Student: What chemical problem does this site on RlmH, the 23S rRNA methyltransferase from Solidesulfovibrio, pose for a 66-residue minibinder?

Tutor: It mixes aromatic and aliphatic side chains with charged ones, so a binder must cover greasy surface without stranding charges away from water. Structures and outcomes here are computational, decided by prediction and not by assay.

Student: The target is: MKPIRLYVIGAAKTPFFKDAAAHYLVALRRHLPAEEIVVRDGKAADAARRKDEEGKALLARLSPRDTVIVLDEHGRGLTSRELAAKVSACIEDPGRVPCFVIGGAYGLSQAVLDRADLTLSLCPGTLPHELARVVLYEQLYRAAAILAGAPYHH

The starting binder, our first template, is: MSEELKKQYSLEEAEDKLKNLEPAYKKILKEIDPDDEFMKEFLLKAYNRNKEFYESVVEERKKELQ

Predicted structure:
Amino acid sequence: MKPIRLYVIGAAKTPFFKDAAAHYLVALRRHLPAEEIVVRDGKAADAARRKDEEGKALLARLSPRDTVIVLDEHGRGLTSRELAAKVSACIEDPGRVPCFVIGGAYGLSQAVLDRADLTLSLCPGTLPHELARVVLYEQLYRAAAILAGAPYHH
Amino acid sequence: MSEELKKQYSLEEAEDKLKNLEPAYKKILKEIDPDDEFMKEFLLKAYNRNKEFYESVVEERKKELQ
């Protein structure tokens, strides 16, 4: 089974958020293989250029065949069951890797948004990116638990 | 959040974030596992941190308008 890929911009810097994200990543991994991949923060002082640098680095790591799911406040809201169904559909295709993408402090470049196969919203309004990471990992844990509660035969 | 990030918010933007903060957190609370006390405590602390951040921005911007 191919791991879920979790692309984050920048390493978690705040222990409070870092420890919470790790807690749910461990919980998620009890049900589904998952890999967190840290893309370096952009170095430009200008926010637009920084986002562009981060976006290019992220896109270079993606395969055209990957299912790219981007967190964005204007995205679709999904129930836990809907998210579980989406994850299940992605992992059943051996040619595709489900890739969740969380932007950095300044958000995601348009190029990344244009690449997305699905844009997901966790709640109305903008979440700080470190909080968005924790909420996503908790929601993926719930989705994985739902999939595990449904009988999966080997 | 860093002091550098505070500079990215106007008074109007910070006030809008404060207005919408509680509704956003209440929505998240409805979506999480209702028995997950760890997450409930985490979200309360995260809410207070974000509120303090935006309140600090509002205070700084109002001083700049004097």

I'll name substitutions in the binder and contact partners in the target. What about leucine 43 to isoleucine with arginine 49 to isoleucine? Both sit in helix 3, grazing Leu131 and touching Phe16 respectively.

Tutor: Predicted binding is reduced. No reliable pose emerges, leaving the cause open.

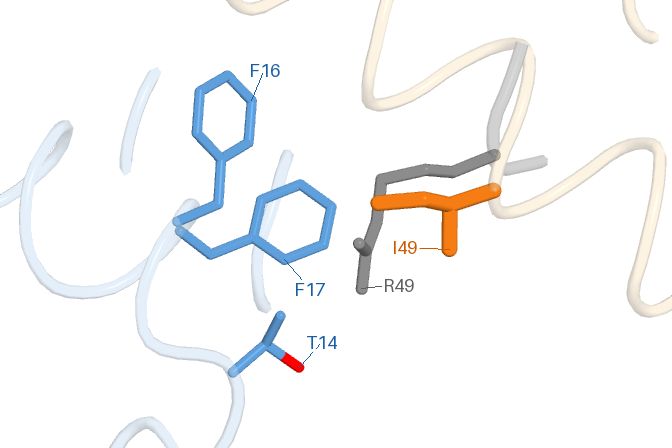
Arginine 49 to isoleucine near target Phe16 and Phe17, with the old side chain gray, the new orange and target residues blue. The close-ups each come from a single predicted structure, whose polar contacts are dashed; only those that persist from model to model count as bonds in the text.

Student: And isoleucine 32 to leucine, phenylalanine 42 to glutamate and alanine 46 to asparagine? Loop position 32 meets Glu138 and Arg142. In helix 3, position 42 contacts Phe16, Phe17, Ala20, Leu131 and Val134, while 46 touches Phe16.

Tutor: Predicted affinity is far lower, with no dependable pose. Burying a carboxylate in that hydrophobic patch is probably costly.

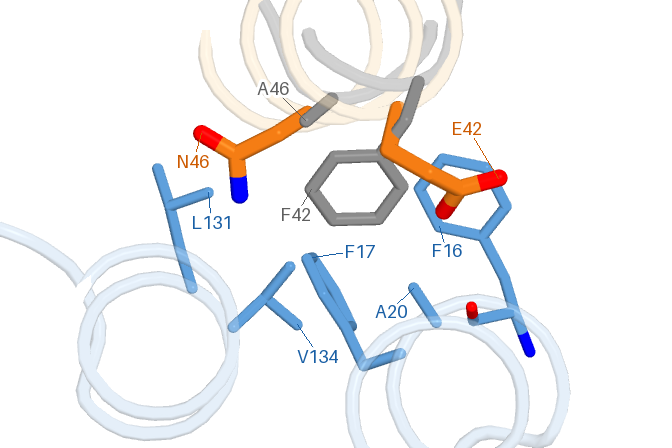
Phenylalanine 42 to glutamate and alanine 46 to asparagine, overlaid on the earlier pose near target Phe16 and Leu131.

Student: Leucine 5 to isoleucine, against Tyr106 from helix 1, with phenylalanine 42 to methionine?

Tutor: This variant is predicted to bind much worse, and its placement is uncertain. Methionine is greasy but may not replace a flat ring.

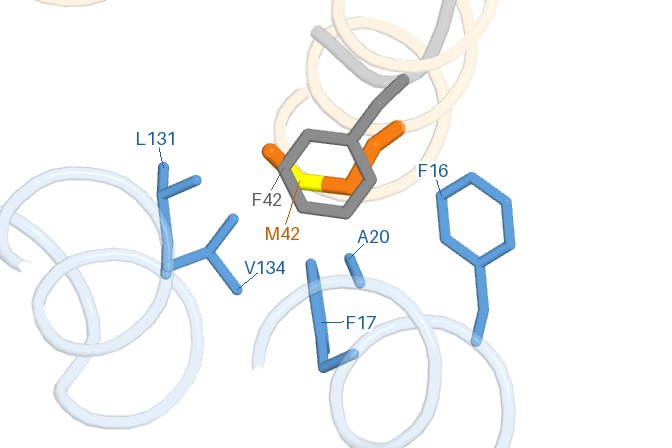
Phenylalanine 42 to methionine near target Phe17 and Leu131.

Student: Isoleucine 32 to histidine, aspartate 36 to alanine and methionine 39 to threonine? The loop aspartate hydrogen-bonds to Tyr24; the methionine, in helix 3, touches Tyr24, Val134, Val135 and Glu138.

Tutor: They are predicted to be very damaging, leaving no trustworthy pose. Losing both Tyr24 partners could contribute.

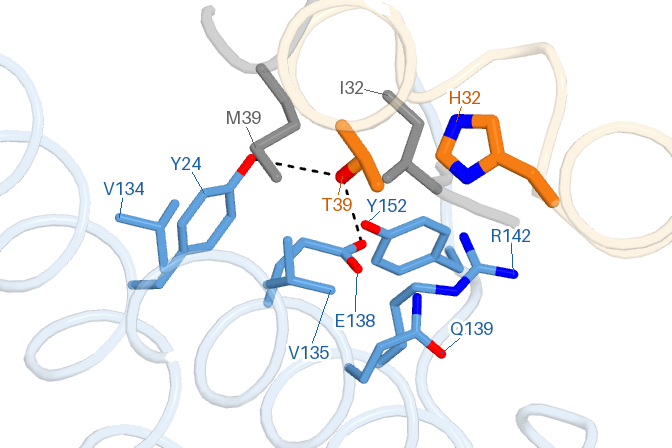
Methionine 39 to threonine and isoleucine 32 to histidine near target Tyr24 and Glu138.

Student: Methionine 39 to alanine with phenylalanine 42 to isoleucine, both touching Val134?

Tutor: Predicted binding is sharply reduced, and the pose is unresolved. Shrinking both may leave hydrophobic surface uncovered.

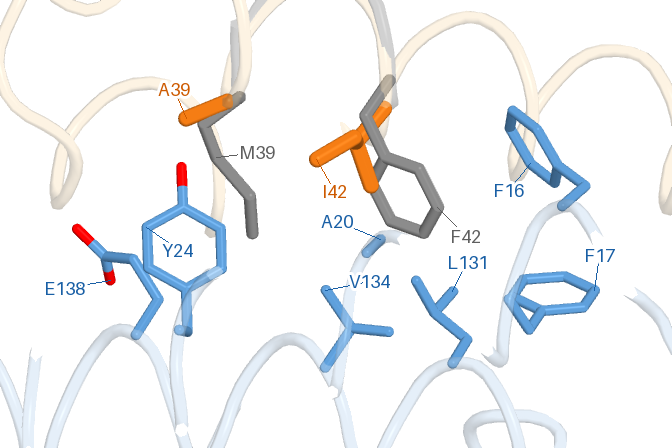
Phenylalanine 42 to isoleucine and methionine 39 to alanine, overlaid on the earlier pose near target Tyr24 and Val134.

Student: Phenylalanine 42 to tyrosine with alanine 46 to arginine, both beside Phe16?

Tutor: Predicted affinity is much lower, without a convincing pose. Added bulk and polarity may suit this patch poorly.

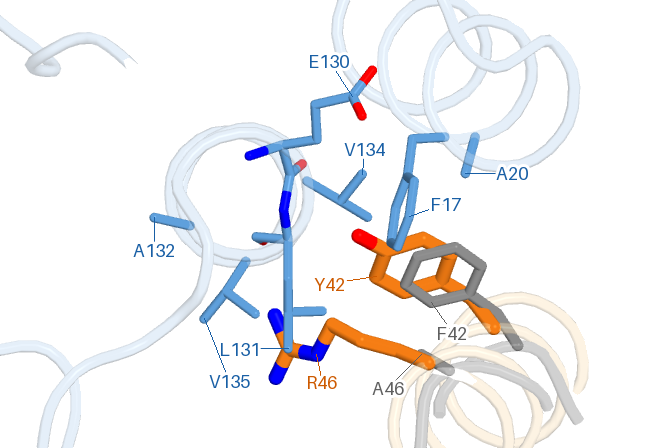
Phenylalanine 42 to tyrosine and alanine 46 to arginine, overlaid on the earlier pose near target Phe17 and Leu131.

Student: Leucine 5 to tyrosine with isoleucine 28 to glutamate? From helix 2, that isoleucine rests against Cys123, Leu127 and Val135.

Tutor: The pair is predicted to bind far worse. No pose is reliable, but charge among nonpolar neighbors is a plausible cause.

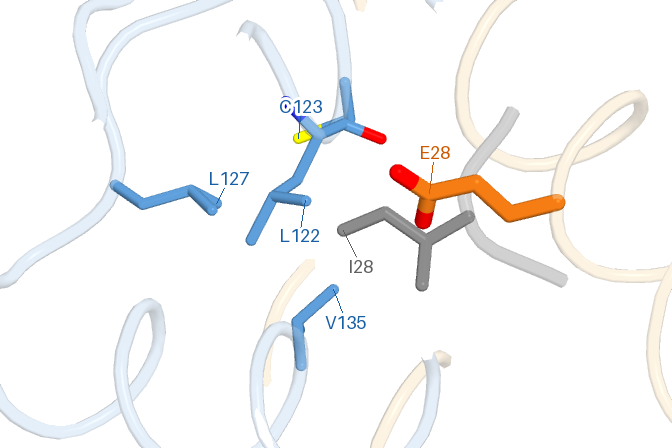
Isoleucine 28 to glutamate near target Cys123, Leu127 and Val135.

Student: Leucine 5 to aspartate, at Tyr106, with asparagine 50 to histidine, which touches Pro128 from helix 3?

Tutor: Predicted binding is improved, making this the template. The histidine reaches Phe17 as well as Pro128, so its ring may add useful packing. The aspartate finds no steady partner, and binder Met1 and Lys17 lose their respective Pro128 contact and Thr126 hydrogen bond.

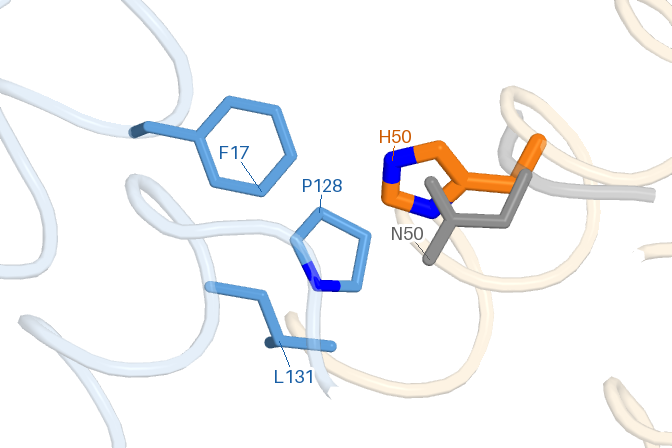
Asparagine 50 to histidine near target Phe17 and Pro128.

Student: Phenylalanine 38 to isoleucine with phenylalanine 42 to tyrosine? Position 38, in helix 3, lies against Ala20, His23 and Tyr24.

Tutor: Predicted affinity is far lower, and placement is doubtful. Lost ring surface at 38 or a buried hydroxyl at 42 could be responsible.

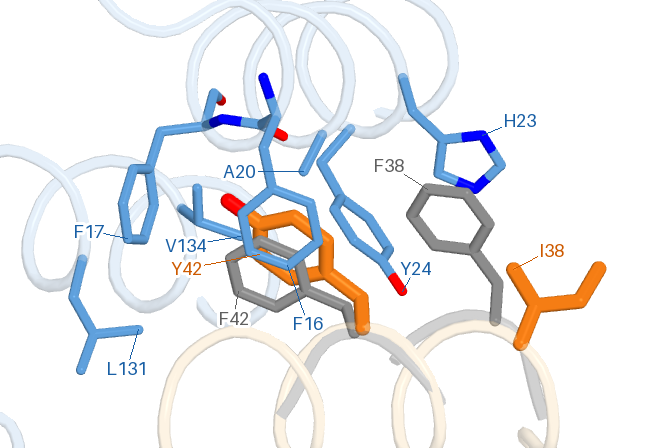
Phenylalanine 42 to tyrosine and phenylalanine 38 to isoleucine, overlaid on the earlier pose near target Ala20 and Tyr24.

Student: Phenylalanine 38 to leucine, phenylalanine 42 to glutamine and lysine 45 to glutamate? The lysine leans on Phe16.

Tutor: The combination is predicted to be severely damaging, with no credible pose. Removing both rings probably strips away much of the packing.

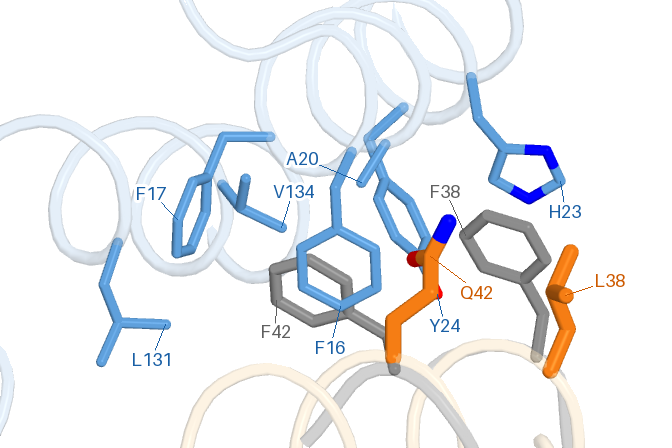
Phenylalanine 42 to glutamine and phenylalanine 38 to leucine, overlaid on the earlier pose near target Phe17 and Tyr24.

Student: In helix 2, lysine 17 to methionine with glutamate 31 to methionine? The lysine grazes Thr126; the glutamate has backbone hydrogen bonds with Gln139 and Arg142.

Tutor: This is predicted to bind better and becomes the template. Binder Met17 packs against Thr126 and Pro128, while Met31 meets Leu122 and Gln139 and keeps the Arg142 bond. Binder Ile28 gains Leu131, though Asp33 loses its backbone bond with Glu138. Broader nonpolar coverage likely helps.

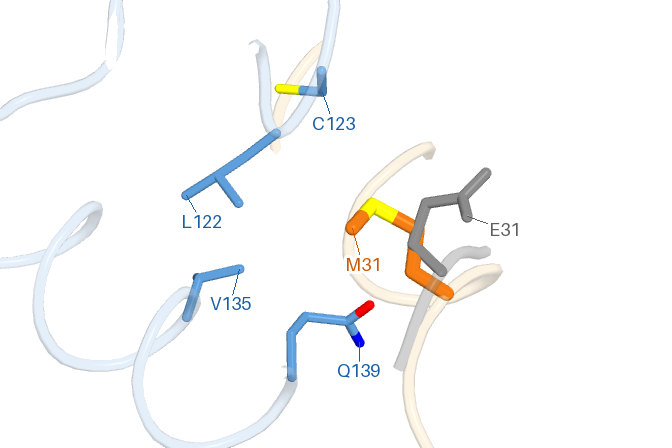
Glutamate 31 to methionine near target Leu122 and Gln139.

Student: Alanine 46 to glycine with arginine 49 to isoleucine? The alanine now touches Phe16 and Phe17, the arginine Phe16.

Tutor: Predicted affinity is higher, and both enter the template. The isoleucine covers both rings as the glycine recedes, perhaps making room. Binder Met1 gains Thr14 and Asp5 forms a salt bridge with Lys13, though Ile28 loses Leu127 and Ile32 loses Glu138. The same isoleucine accompanied a predicted loss earlier, so context seems to matter.

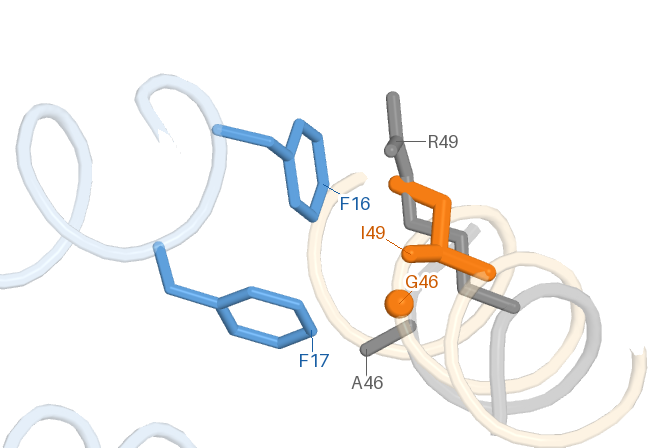
Arginine 49 to isoleucine and alanine 46 to glycine near target Phe16 and Phe17.

Student: Glutamine 8 to alanine, glutamate 15 to glutamine and lysine 27 to serine? Position 8, in helix 1, touches Tyr106; in helix 2, 15 has no steady partner and 27 touches Pro124.

Tutor: Together they are predicted to be advantageous, giving a new template. The alanine meets Ala105 and Tyr106, the serine meets Cys123, and position 15 stays free. Helix 1 may sit closer: binder Ser2 gains Lys13, Asp5 gains Ala105, and Glu4 forms a salt bridge with target Arg50.

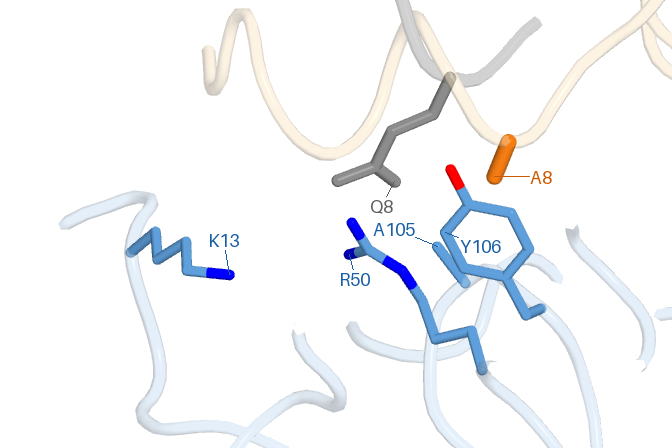
Glutamine 8 to alanine near target Ala105 and Tyr106.

Student: Alanine 8 to leucine, at Ala105 and Tyr106, with aspartate 36 to leucine? The aspartate bonds to Tyr24 but lies near like-charged Glu138.

Tutor: Predicted binding is greatly reduced. Binder Leu8 packs and backbone-bonds with Tyr106, Leu36 trades the Tyr24 bond for Tyr152 contact, and the three new contacts near the binder's N-terminus vanish. The hydrogen bond may outweigh any relief from repulsion.

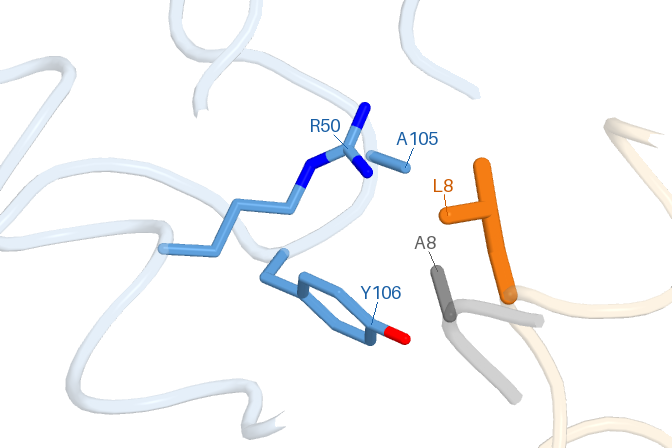
Alanine 8 to leucine near target Ala105 and Tyr106.

Student: Alanine 8 to glutamate with phenylalanine 42 to isoleucine, in the five-residue patch?

Tutor: It is predicted to bind worse. The glutamate keeps Tyr106 and pairs with target Arg50 but approaches target Asp41, and those N-terminal contacts disappear. The isoleucine retains only Phe16 and Ala20, probably underfilling the patch.

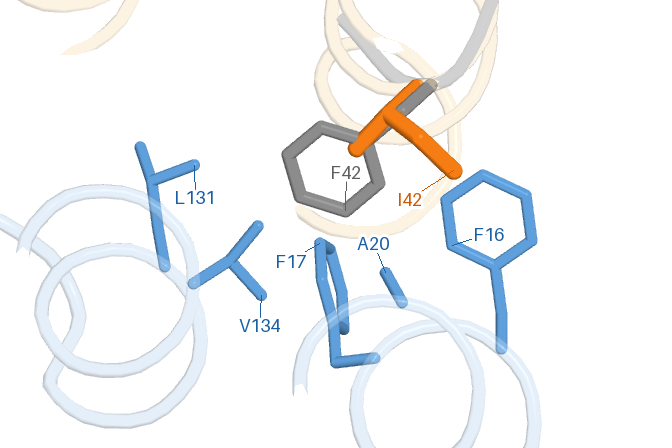
Phenylalanine 42 to isoleucine near target Phe16, Ala20 and Leu131.

Student: Alanine 24 to leucine with aspartate 36 to leucine? That helix 2 alanine just brushes Cys123 and Leu127.

Tutor: Predicted affinity is much lower. Binder Leu24 meets Leu127, but Leu36 has no steady partner, and contacts elsewhere shift, with Ile28 losing Cys123. The missing Tyr24 bond is again a suspect.

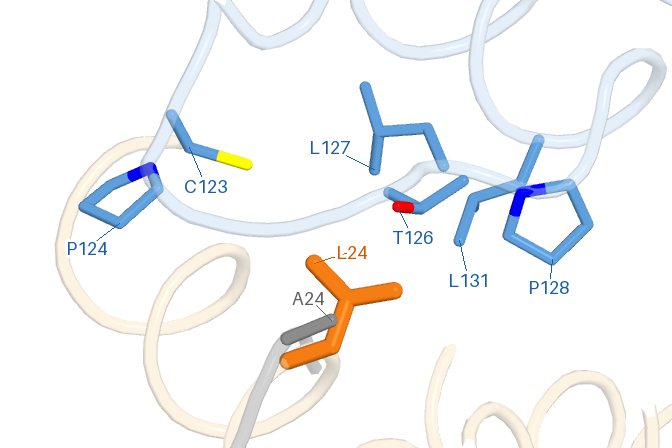
Alanine 24 to leucine near target Cys123 and Leu127.

Student: Alanine 8 to tryptophan with phenylalanine 42 to asparagine?

Tutor: They are predicted to be highly damaging. The tryptophan touches target Ala45, Arg50 and Tyr106, and the N-terminal contacts go. The asparagine keeps only Ala20, likely too small and polar for the patch.

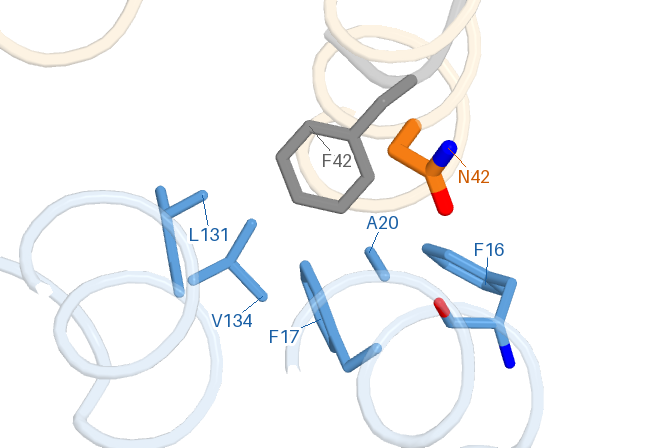
Phenylalanine 42 to asparagine near target Phe17, Ala20 and Leu131.

Student: Alanine 8 to isoleucine, methionine 17 to phenylalanine, at Thr126 and Pro128, and phenylalanine 38 to tyrosine, at Ala20, His23 and Tyr24?

Tutor: Predicted binding is essentially unchanged, so the template stays. All three keep their partners. The N-terminal contacts vanish here too, suggesting their loss alone doesn't explain the earlier declines.

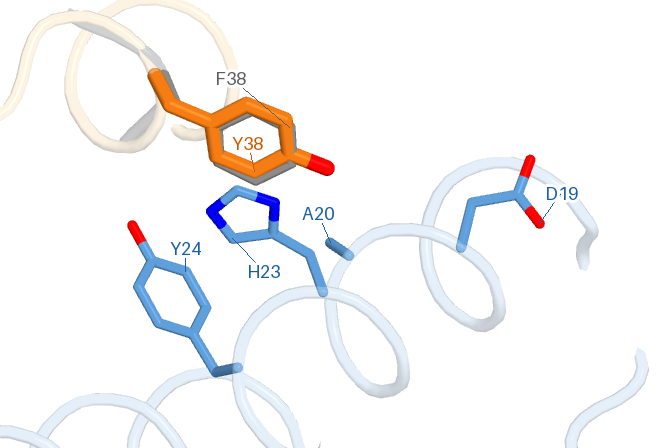
Phenylalanine 38 to tyrosine near target His23 and Tyr24.

Student: Alanine 24 to aspartate, tyrosine 25 to tryptophan and phenylalanine 42 to proline? The tyrosine touches Leu131 from helix 2.

Tutor: This is predicted to bind far worse, with no reliable pose. Proline removes the aromatic ring and may disrupt helix 3.

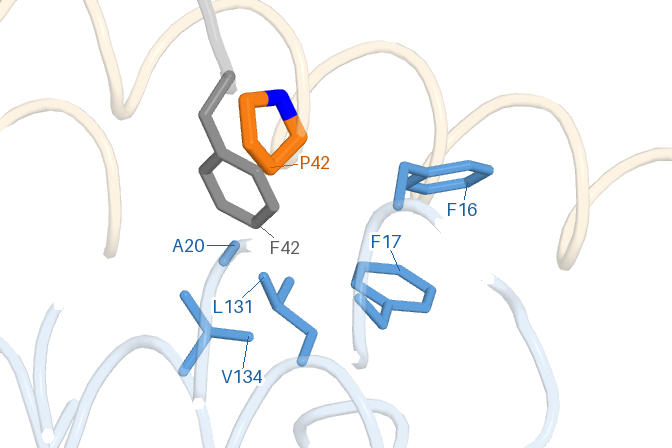
Phenylalanine 42 to proline near target Phe17 and Leu131.

Student: Which design is best overall?

Tutor: The last template, with a confidently modelled interface and far higher predicted affinity than the start: MSEEDKKAYSLEEAQDMLKNLEPAYKSILKMIDPDDEFMKEFLLKGYNIHKEFYESVVEERKKELQ

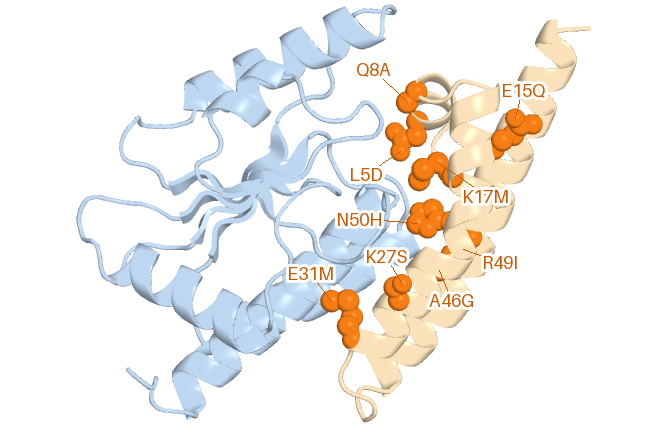
The final complex, target pale blue and binder pale orange, with side chains that differ from the start as orange spheres.

Student: So what does this target want?

Tutor: The predictions favor a hydrophobic core on the binder: phenylalanine at 42 against target Phe16, Phe17 and Leu131, an aromatic ring at 38 and methionine at 39 against Tyr24, and isoleucine at 28 against Cys123 and Val135. Aspartate at 36 supplies a hydrogen bond to Tyr24.

Around that core, they favor nonpolar side chains at 17 and 31, histidine at 50, and isoleucine at 49 paired with glycine at 46. Alanine suits 8, though isoleucine is predicted to be tolerated, and acids at 4 and 5 pair with target Arg50 and Lys13.

They disfavor replacing binder Phe42 or Asp36, shrinking Met39, or putting charge at 28. Since substitutions always come in groups, each single-position preference remains an inference.